Q: How can a small helical protein grip a surface where greasy side chains lie among both positive and negative charges? That is the problem posed by Rpo4, a subunit of DNA-directed RNA polymerase, here from unclassified Diapherotrites.

Target: MMDEKVLSSKQIPLIKVKEMLKELAKEGELTYEQTLTLKYADKFSKIPRTKVDKLIEELMKIDGITDDLAIKIADLLPQNEEILGLIIGKNAKISNDELTKIVKLVKSFYIPEDEKSSKKKK

Starting binder, 70 residues: GDDDDDESIEILAIRLYNQITDAIEQGDVDEVIAKMREKEKEAGDDDTREIVELPIAYARTVLALLKKQQ

The predicted pose of the binder on its target:
Amino acid sequence: MMDEKVLSSKQIPLIKVKEMLKELAKEGELTYEQTLTLKYADKFSKIPRTKVDKLIEELMKIDGITDDLAIKIADLLPQNEEILGLIIGKNAKISNDELTKIVKLVKSFYIPEDEKSSKKKK
Amino acid sequence: GDDDDDESIEILAIRLYNQITDAIEQGDVDEVIAKMREKEKEAGDDDTREIVELPIAYARTVLALLKKQQ
Repeated sequence: MMDEKVLSSKQIPLIKVKEMLKELAKEGELTYEQTLTLKYADKFSKIPRTKVDKLIEELMKIDGITDDLAIKIADLLPQNEEILGLIIGKNAKISNDELTKIVKLVKSFYIPEDEKSSKKKK
Repeated sequence: GDDDDDESIEILAIRLYNQITDAIEQGDVDEVIAKMREKEKEAGDDDTREIVELPIAYARTVLALLKKQQ
């Protein structure tokens, strides 16, 4: 069980990149580019790591979603089908019904602060 | 009504995220970074410069971390 099949993905969730850099920061000063990378990861890190892991798992249950794509969706947390379409690109064959499911799933993990302050469930 | 500047910046950030993550996967990072920097210079505004600089730094950092595991 050496390599390649399941672990051929080169995408790492930004939250894990952030954790790796925080570990490196214990060893010494981060470089300027590493500091910018933390800033980048912070812009996208809206939910805790356990929720990121769960969201990726749930996304991969949807037809047409690879692990690379699930990671991108979990990193970007699209709030509508238009933004989701930009993430997926035109090469993935995901139906409009699946797009709606994905957006609903993402919104169950993350709601932007302005939307959650407008009207709340009773 | 809160879709003004955030929506434009968000769309650009998503496009650059896709470009840089695809480049990491395919190994074309240097070429993609060069194209991103040319577009940054042509735009010349501070918002575009920052949006381009962050994914470039991310890509170089990830590749360096993977290289160290060799």

A: It has to cover the nonpolar patches while accommodating the charges, and this binder approaches with its first and third helices. All structures and binding outcomes here are computed, not measured. Each mutant alters the best binder so far, the working design, and is compared with it.

Q: What do Glu25Asp and Arg60Ile do?

A: They are predicted to impair binding. Asp25 is no longer close to the target's Asp68, a like charge, but only grazes its Lys10. Ile60 still touches the target's Glu33 without arginine's salt bridge, a plausible cost. Neither mutation is kept.

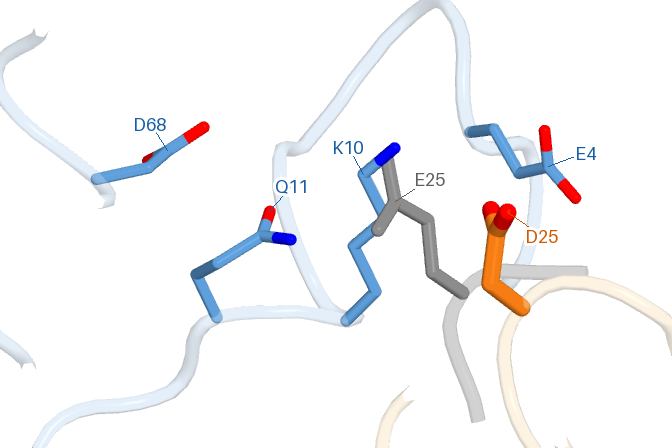
Glu25Asp near target Lys10, Gln11 and Asp68, with the old side chain gray, the new one orange and target residues blue. Here and below, any dashes link polar atoms that lie close in one sampled model; the text goes by what most predictions agree on, which may be fewer bonds.

Q: And Glu25Arg with Glu53Arg?

A: The modelled interface improves, and this becomes the working design. Arg25 replaces repulsion from the target's Asp68 with a salt bridge, though it sits near the target's positive Lys72. Arg53 rests against target Leu36, as glutamate did. The new charge pair is a likely contributor, but the mutations are not separated.

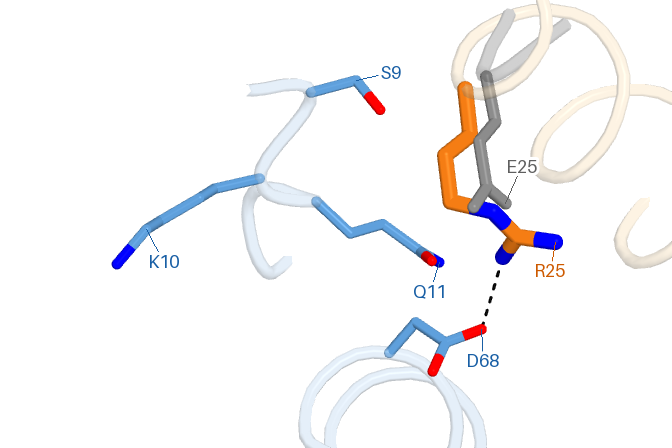
Glu25Arg with target Lys10, Gln11 and Asp68.

Q: How does Thr21Ser with Arg60Lys fare?

A: This mutant is expected to be a weaker binder and is dropped. Without threonine's methyl group, Ser21 only brushes the target's Gln11 and Lys72, while Lys60 preserves the salt bridge to target Glu33. Looser packing in this setting may contribute.

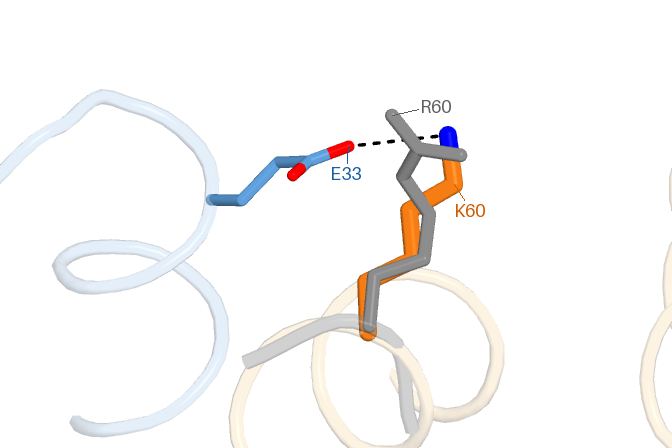
Arg60Lys beside target Glu33.

Q: What about Arg25Lys, Arg53Tyr and Tyr58Met?

A: They are predicted to destabilize the complex severely and are discarded. The binder cannot be placed reliably, so its new contacts are unknown. Tyr58 had lain against the target's Leu14, Thr37 and Tyr40, and losing that broad ring could matter, as could either other mutation.

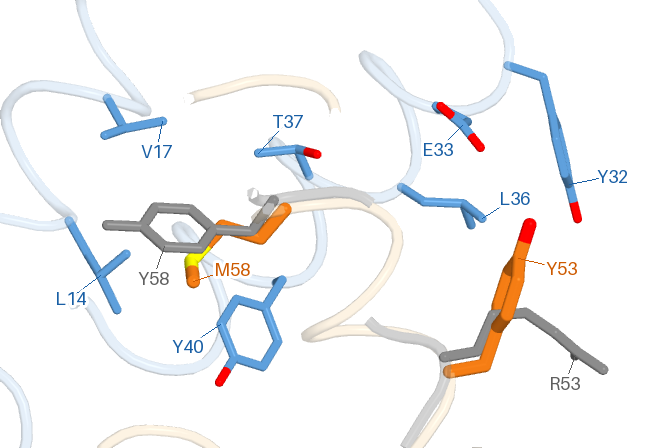
Tyr58Met and Arg53Tyr with target Leu14, Leu36, Thr37 and Tyr40.

Q: Suppose the mutations are Asn18Val and Lys67Arg?

A: The modelled interface deteriorates, so the working design stands. Asn18 in helix 1 hydrogen-bonds to the target's Lys72 and the backbone of its Leu86 and Ile87. Valine's side chain cannot, and keeps only the contact with Ile87. Position 67 has no lasting contact either way. The lost bonds may matter in this design.

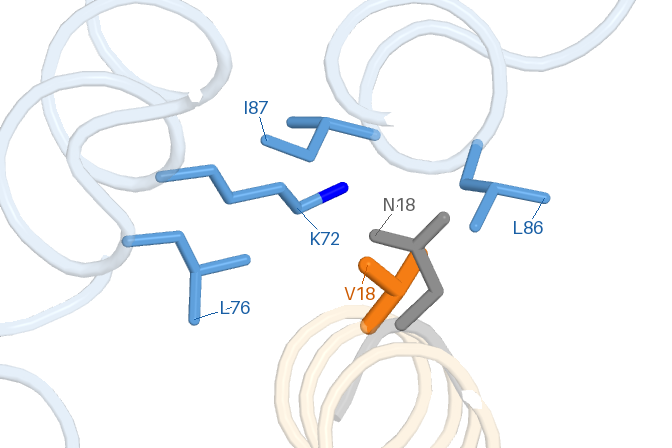
Asn18Val with target Lys72, Leu86 and Ile87.

Q: What comes of Ile11Val, Thr21Val and Leu65Met?

A: Binding is predicted to be impaired, and none is retained. The shorter Val11 largely withdraws from the target's Leu86. Val21 adds contact with target Lys72, and Met65 reaches target Leu21 as well as Met20, but the binder's Val62 leaves target Val17. The added contacts apparently fail to compensate.

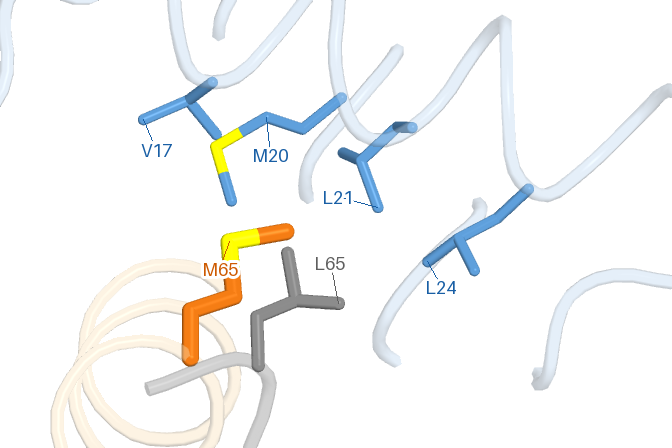
Leu65Met with target Val17, Met20 and Leu21.

Q: And Ile11Val and Leu65Met with Ile14Met?

A: A much weaker binder is expected, and it is set aside. Val11 and Met65 behave as before, while Met14 adds the target's Leu76 to isoleucine's contact with Ile83. Methionine's flexibility might be costly, but the contacts do not explain so large a drop.

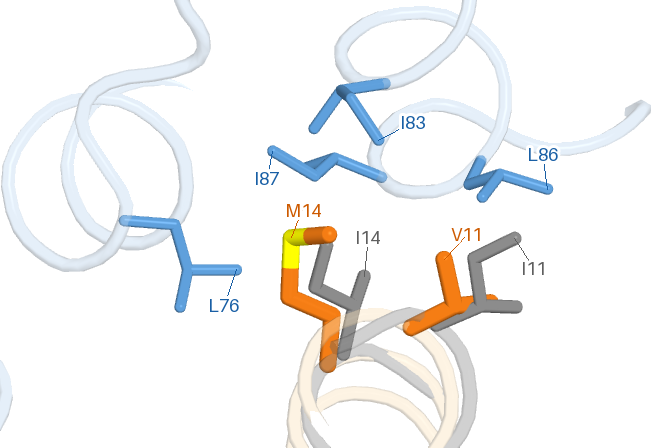
Ile14Met and Ile11Val with target Leu76, Ile83, Leu86 and Ile87.

Q: What happens with Pro55Ser and Thr61Phe?

A: The pair is predicted to stabilize the complex and joins the working design. Phe61 in helix 3 gives up threonine's hydrogen bond to the target's Thr37, but still touches Thr37 and Leu21 and now reaches Val17. Ser55 has less contact with target Tyr40 than proline had. The ring probably covers a nonpolar patch better, though serine may also suit the helix better than proline.

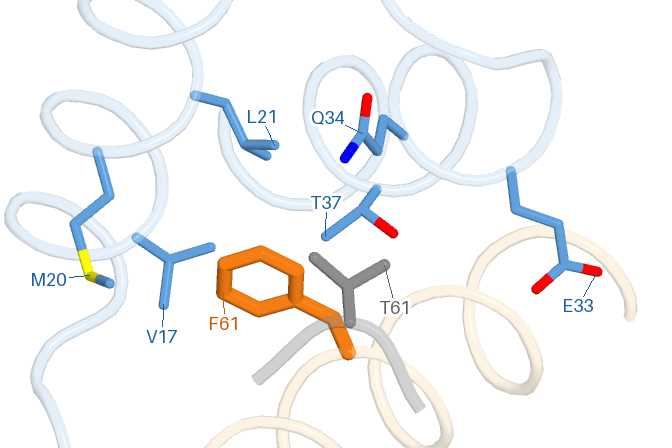
Thr61Phe with target Val17, Met20, Leu21 and Thr37.

Q: How about Glu10Gln, Tyr17Trp and Ile24Leu?

A: These are predicted to impair binding and are left behind. Tyr17 hydrogen-bonds to the target's Gln11 and Asp75 and lies against its Lys72 and Leu76. Tryptophan keeps Gln11 and Lys72 but loses Asp75 and Leu76, suggesting that tyrosine's shape and hydroxyl fit better. Gln10 gains a hydrogen bond to the target's Leu76 backbone, and position 24 stays out of contact.

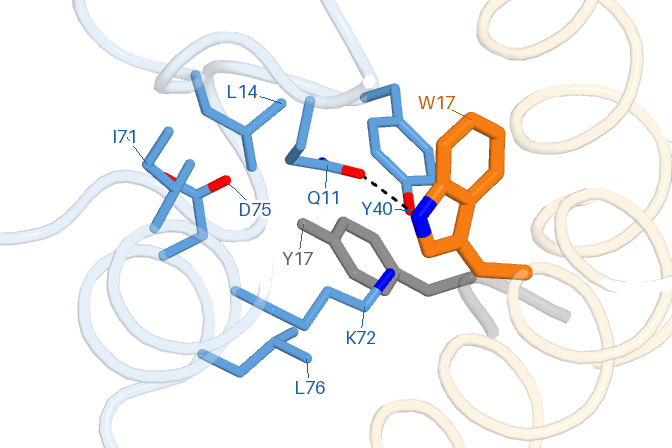
Tyr17Trp with target Gln11, Lys72, Asp75 and Leu76.

Q: What do Thr21Ser, Val62Met and Leu65Tyr bring?

A: This mutant is expected to be a stronger binder and becomes the working design. Met62 and Tyr65 both reach Ile12 in a target loop, with Tyr65 retaining leucine's contact with Met20. Ser21 hydrogen-bonds to target Gln11, where threonine bonded to Lys72. The binder's Ile24 and Tyr58 also engage this loop. Since Thr21Ser appeared earlier in a losing mutant, the gain may depend on the larger side chains accompanying it.

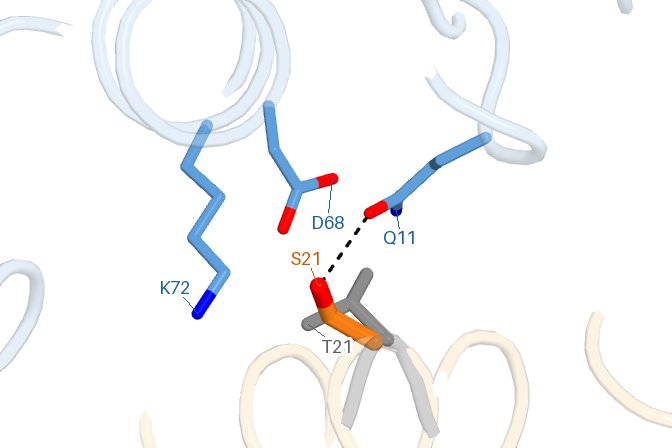
Thr21Ser with target Gln11, Asp68 and Lys72.

Q: What is the effect of Glu7Arg with Arg60Lys?

A: Predicted binding is essentially unchanged, so neither is adopted. Arg7, in a binder loop, forms a salt bridge to the target's Glu82 where glutamate had no lasting contact. Lys60 pairs with target Glu33 just as arginine does.

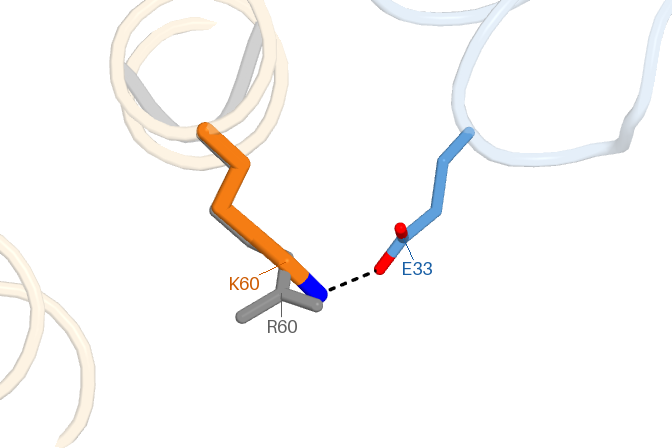
Arg60Lys next to target Glu33.

Q: And Glu7Arg with Gln26Asp?

A: The modelled interface holds about level, and the working design stays. The bridge to target Glu82 returns, while position 26 remains out of contact. A peripheral charge pair may gain little over its interactions with water.

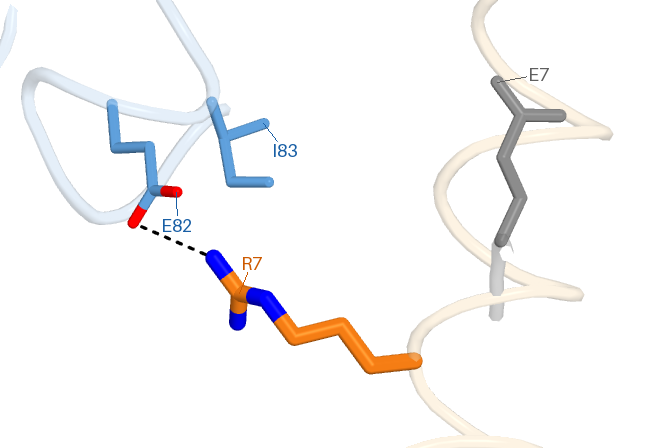
Glu7Arg near target Glu82 and Ile83, with the old binder superimposed on the new pose.

Q: What if Glu7Arg accompanies Ile14Thr?

A: The complex is predicted to be about as stable, and the pair is not kept. Arg7 again reaches target Glu82, and Thr14 touches the target's Leu86 where isoleucine touched Leu76. A smaller branched side chain seems tolerable here.

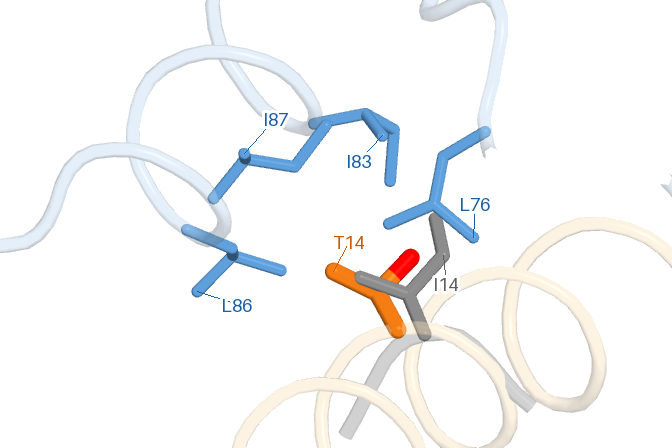
Ile14Thr with target Leu76, Ile83, Leu86 and Ile87.

Q: How do Leu54Met and Ala57Leu fare?

A: They are predicted to destabilize the complex and are rejected. Met54 keeps leucine's contacts with the target's Leu36, Lys39 and Tyr40. Leu57 adds contact with target Glu33, against which the binder's Arg60 no longer nestles. Crowding where the helices meet closely is one possible cause.

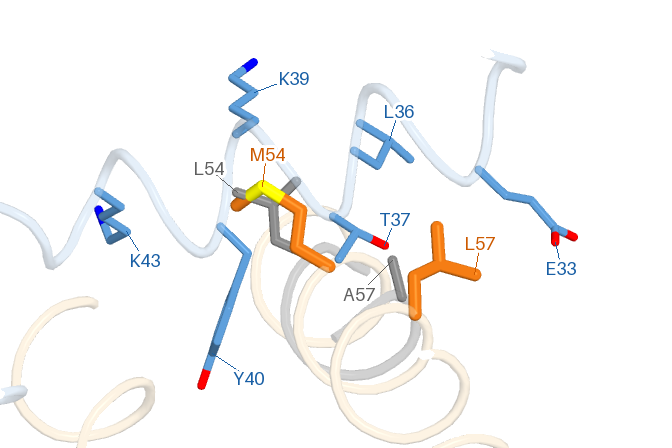
Leu54Met and Ala57Leu with target Glu33, Leu36, Lys39 and Tyr40.

Q: What about Asn18Ile with Tyr58Leu?

A: The modelled interface deteriorates, and both are dropped. Ile18 trades a hydrogen bond to the target's Leu86 backbone for nonpolar contact with Leu86 and Ile87. Leu58 still meets target Leu14 and Tyr40 but cannot hydrogen-bond to Gln11. Either loss could contribute.

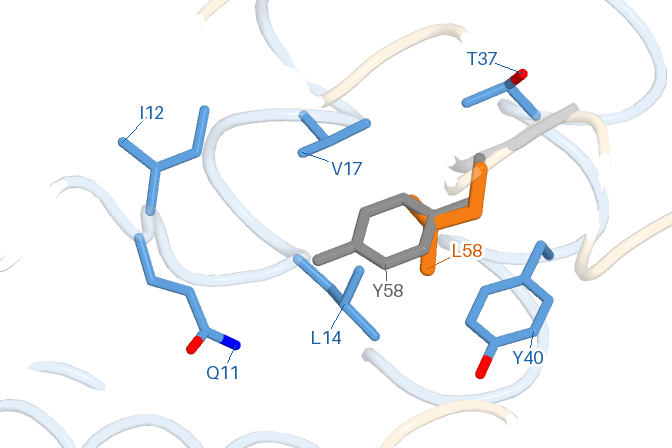
Tyr58Leu with target Gln11, Leu14 and Tyr40.

Q: And Asn18Val with Gly44Thr?

A: No clear change in binding is predicted, so the working design remains. Val18 loses the backbone hydrogen bond and only skims the target's Leu86 and Ile87, while loop position 44 stays clear of the target. That bond seems dispensable here, which points tentatively to Tyr58Leu in the previous mutant.

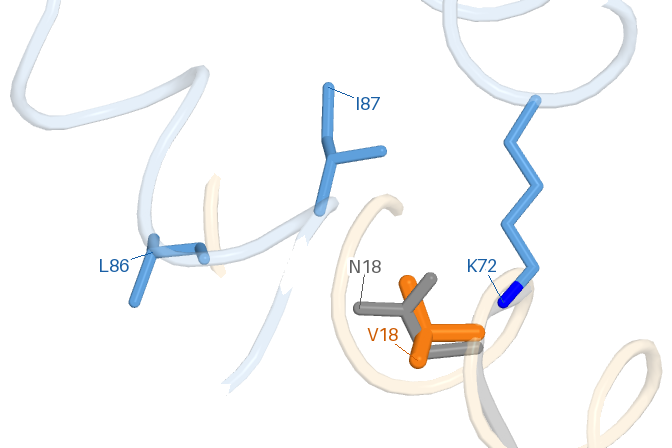
Asn18Val near target Lys72, Leu86 and Ile87.

Q: What do Phe61Asn and Leu66Met do?

A: The result is expected to be a weaker binder and is not carried forward. Asn61 hydrogen-bonds to the target's Thr37 and Glu33 backbone but abandons its Val17, Met20 and Leu21. Met66 loses leucine's contact with target Lys10. As with threonine at 61, polar bonds appear a poor substitute for nonpolar coverage.

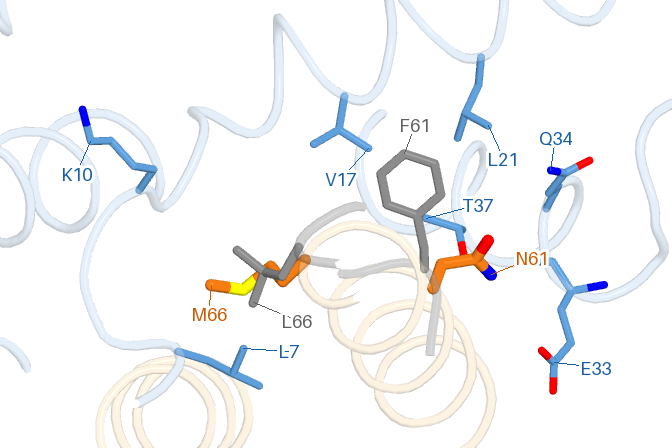
Phe61Asn and Leu66Met with target Lys10, Val17, Leu21, Glu33 and Thr37.

Q: Which design is best overall?

A: The one carrying Thr21Ser, Glu25Arg, Glu53Arg, Pro55Ser, Thr61Phe, Val62Met and Leu65Tyr. It is predicted to bind far better than the start, with a confidently modelled interface.

Final binder: GDDDDDESIEILAIRLYNQISDAIRQGDVDEVIAKMREKEKEAGDDDTREIVRLSIAYARFMLAYLKKQQ

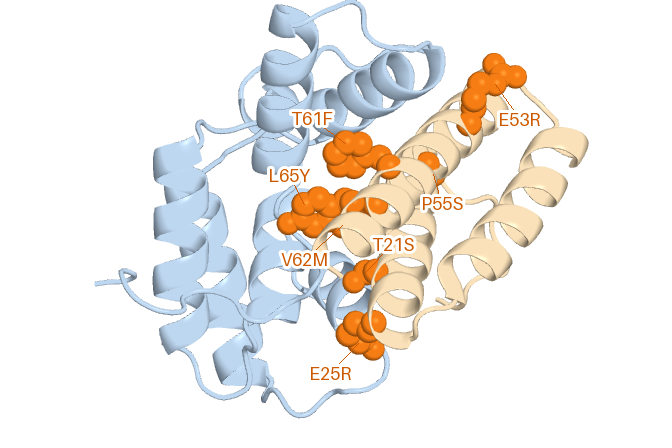
The final complex, with the target pale blue, the binder pale orange and side chains that differ from the start as orange spheres.

Q: What does this target want from a binder?

A: With the caution that every mutation came in company, the predictions favor large, mostly nonpolar side chains on helix 3: Phe61 over the target's Val17, Met20 and Leu21, and Met62 and Tyr65 against its Ile12. They favor tyrosines at binder positions 17 and 58, which combine ring contact with hydrogen bonds to target Gln11 and, for Tyr17, Asp75. Positive charges at binder positions 25 and 60 suit the target's Asp68 and Glu33, while the binder's Leu54 and small Ala57 fit beside target Leu36.

The predictions argue against an acid facing target Asp68, a small polar residue at binder position 61, added bulk at 57, replacing the tyrosines at 17 and 58, and shortening Ile11. An extra salt bridge to the target's Glu82 brings no evident predicted gain.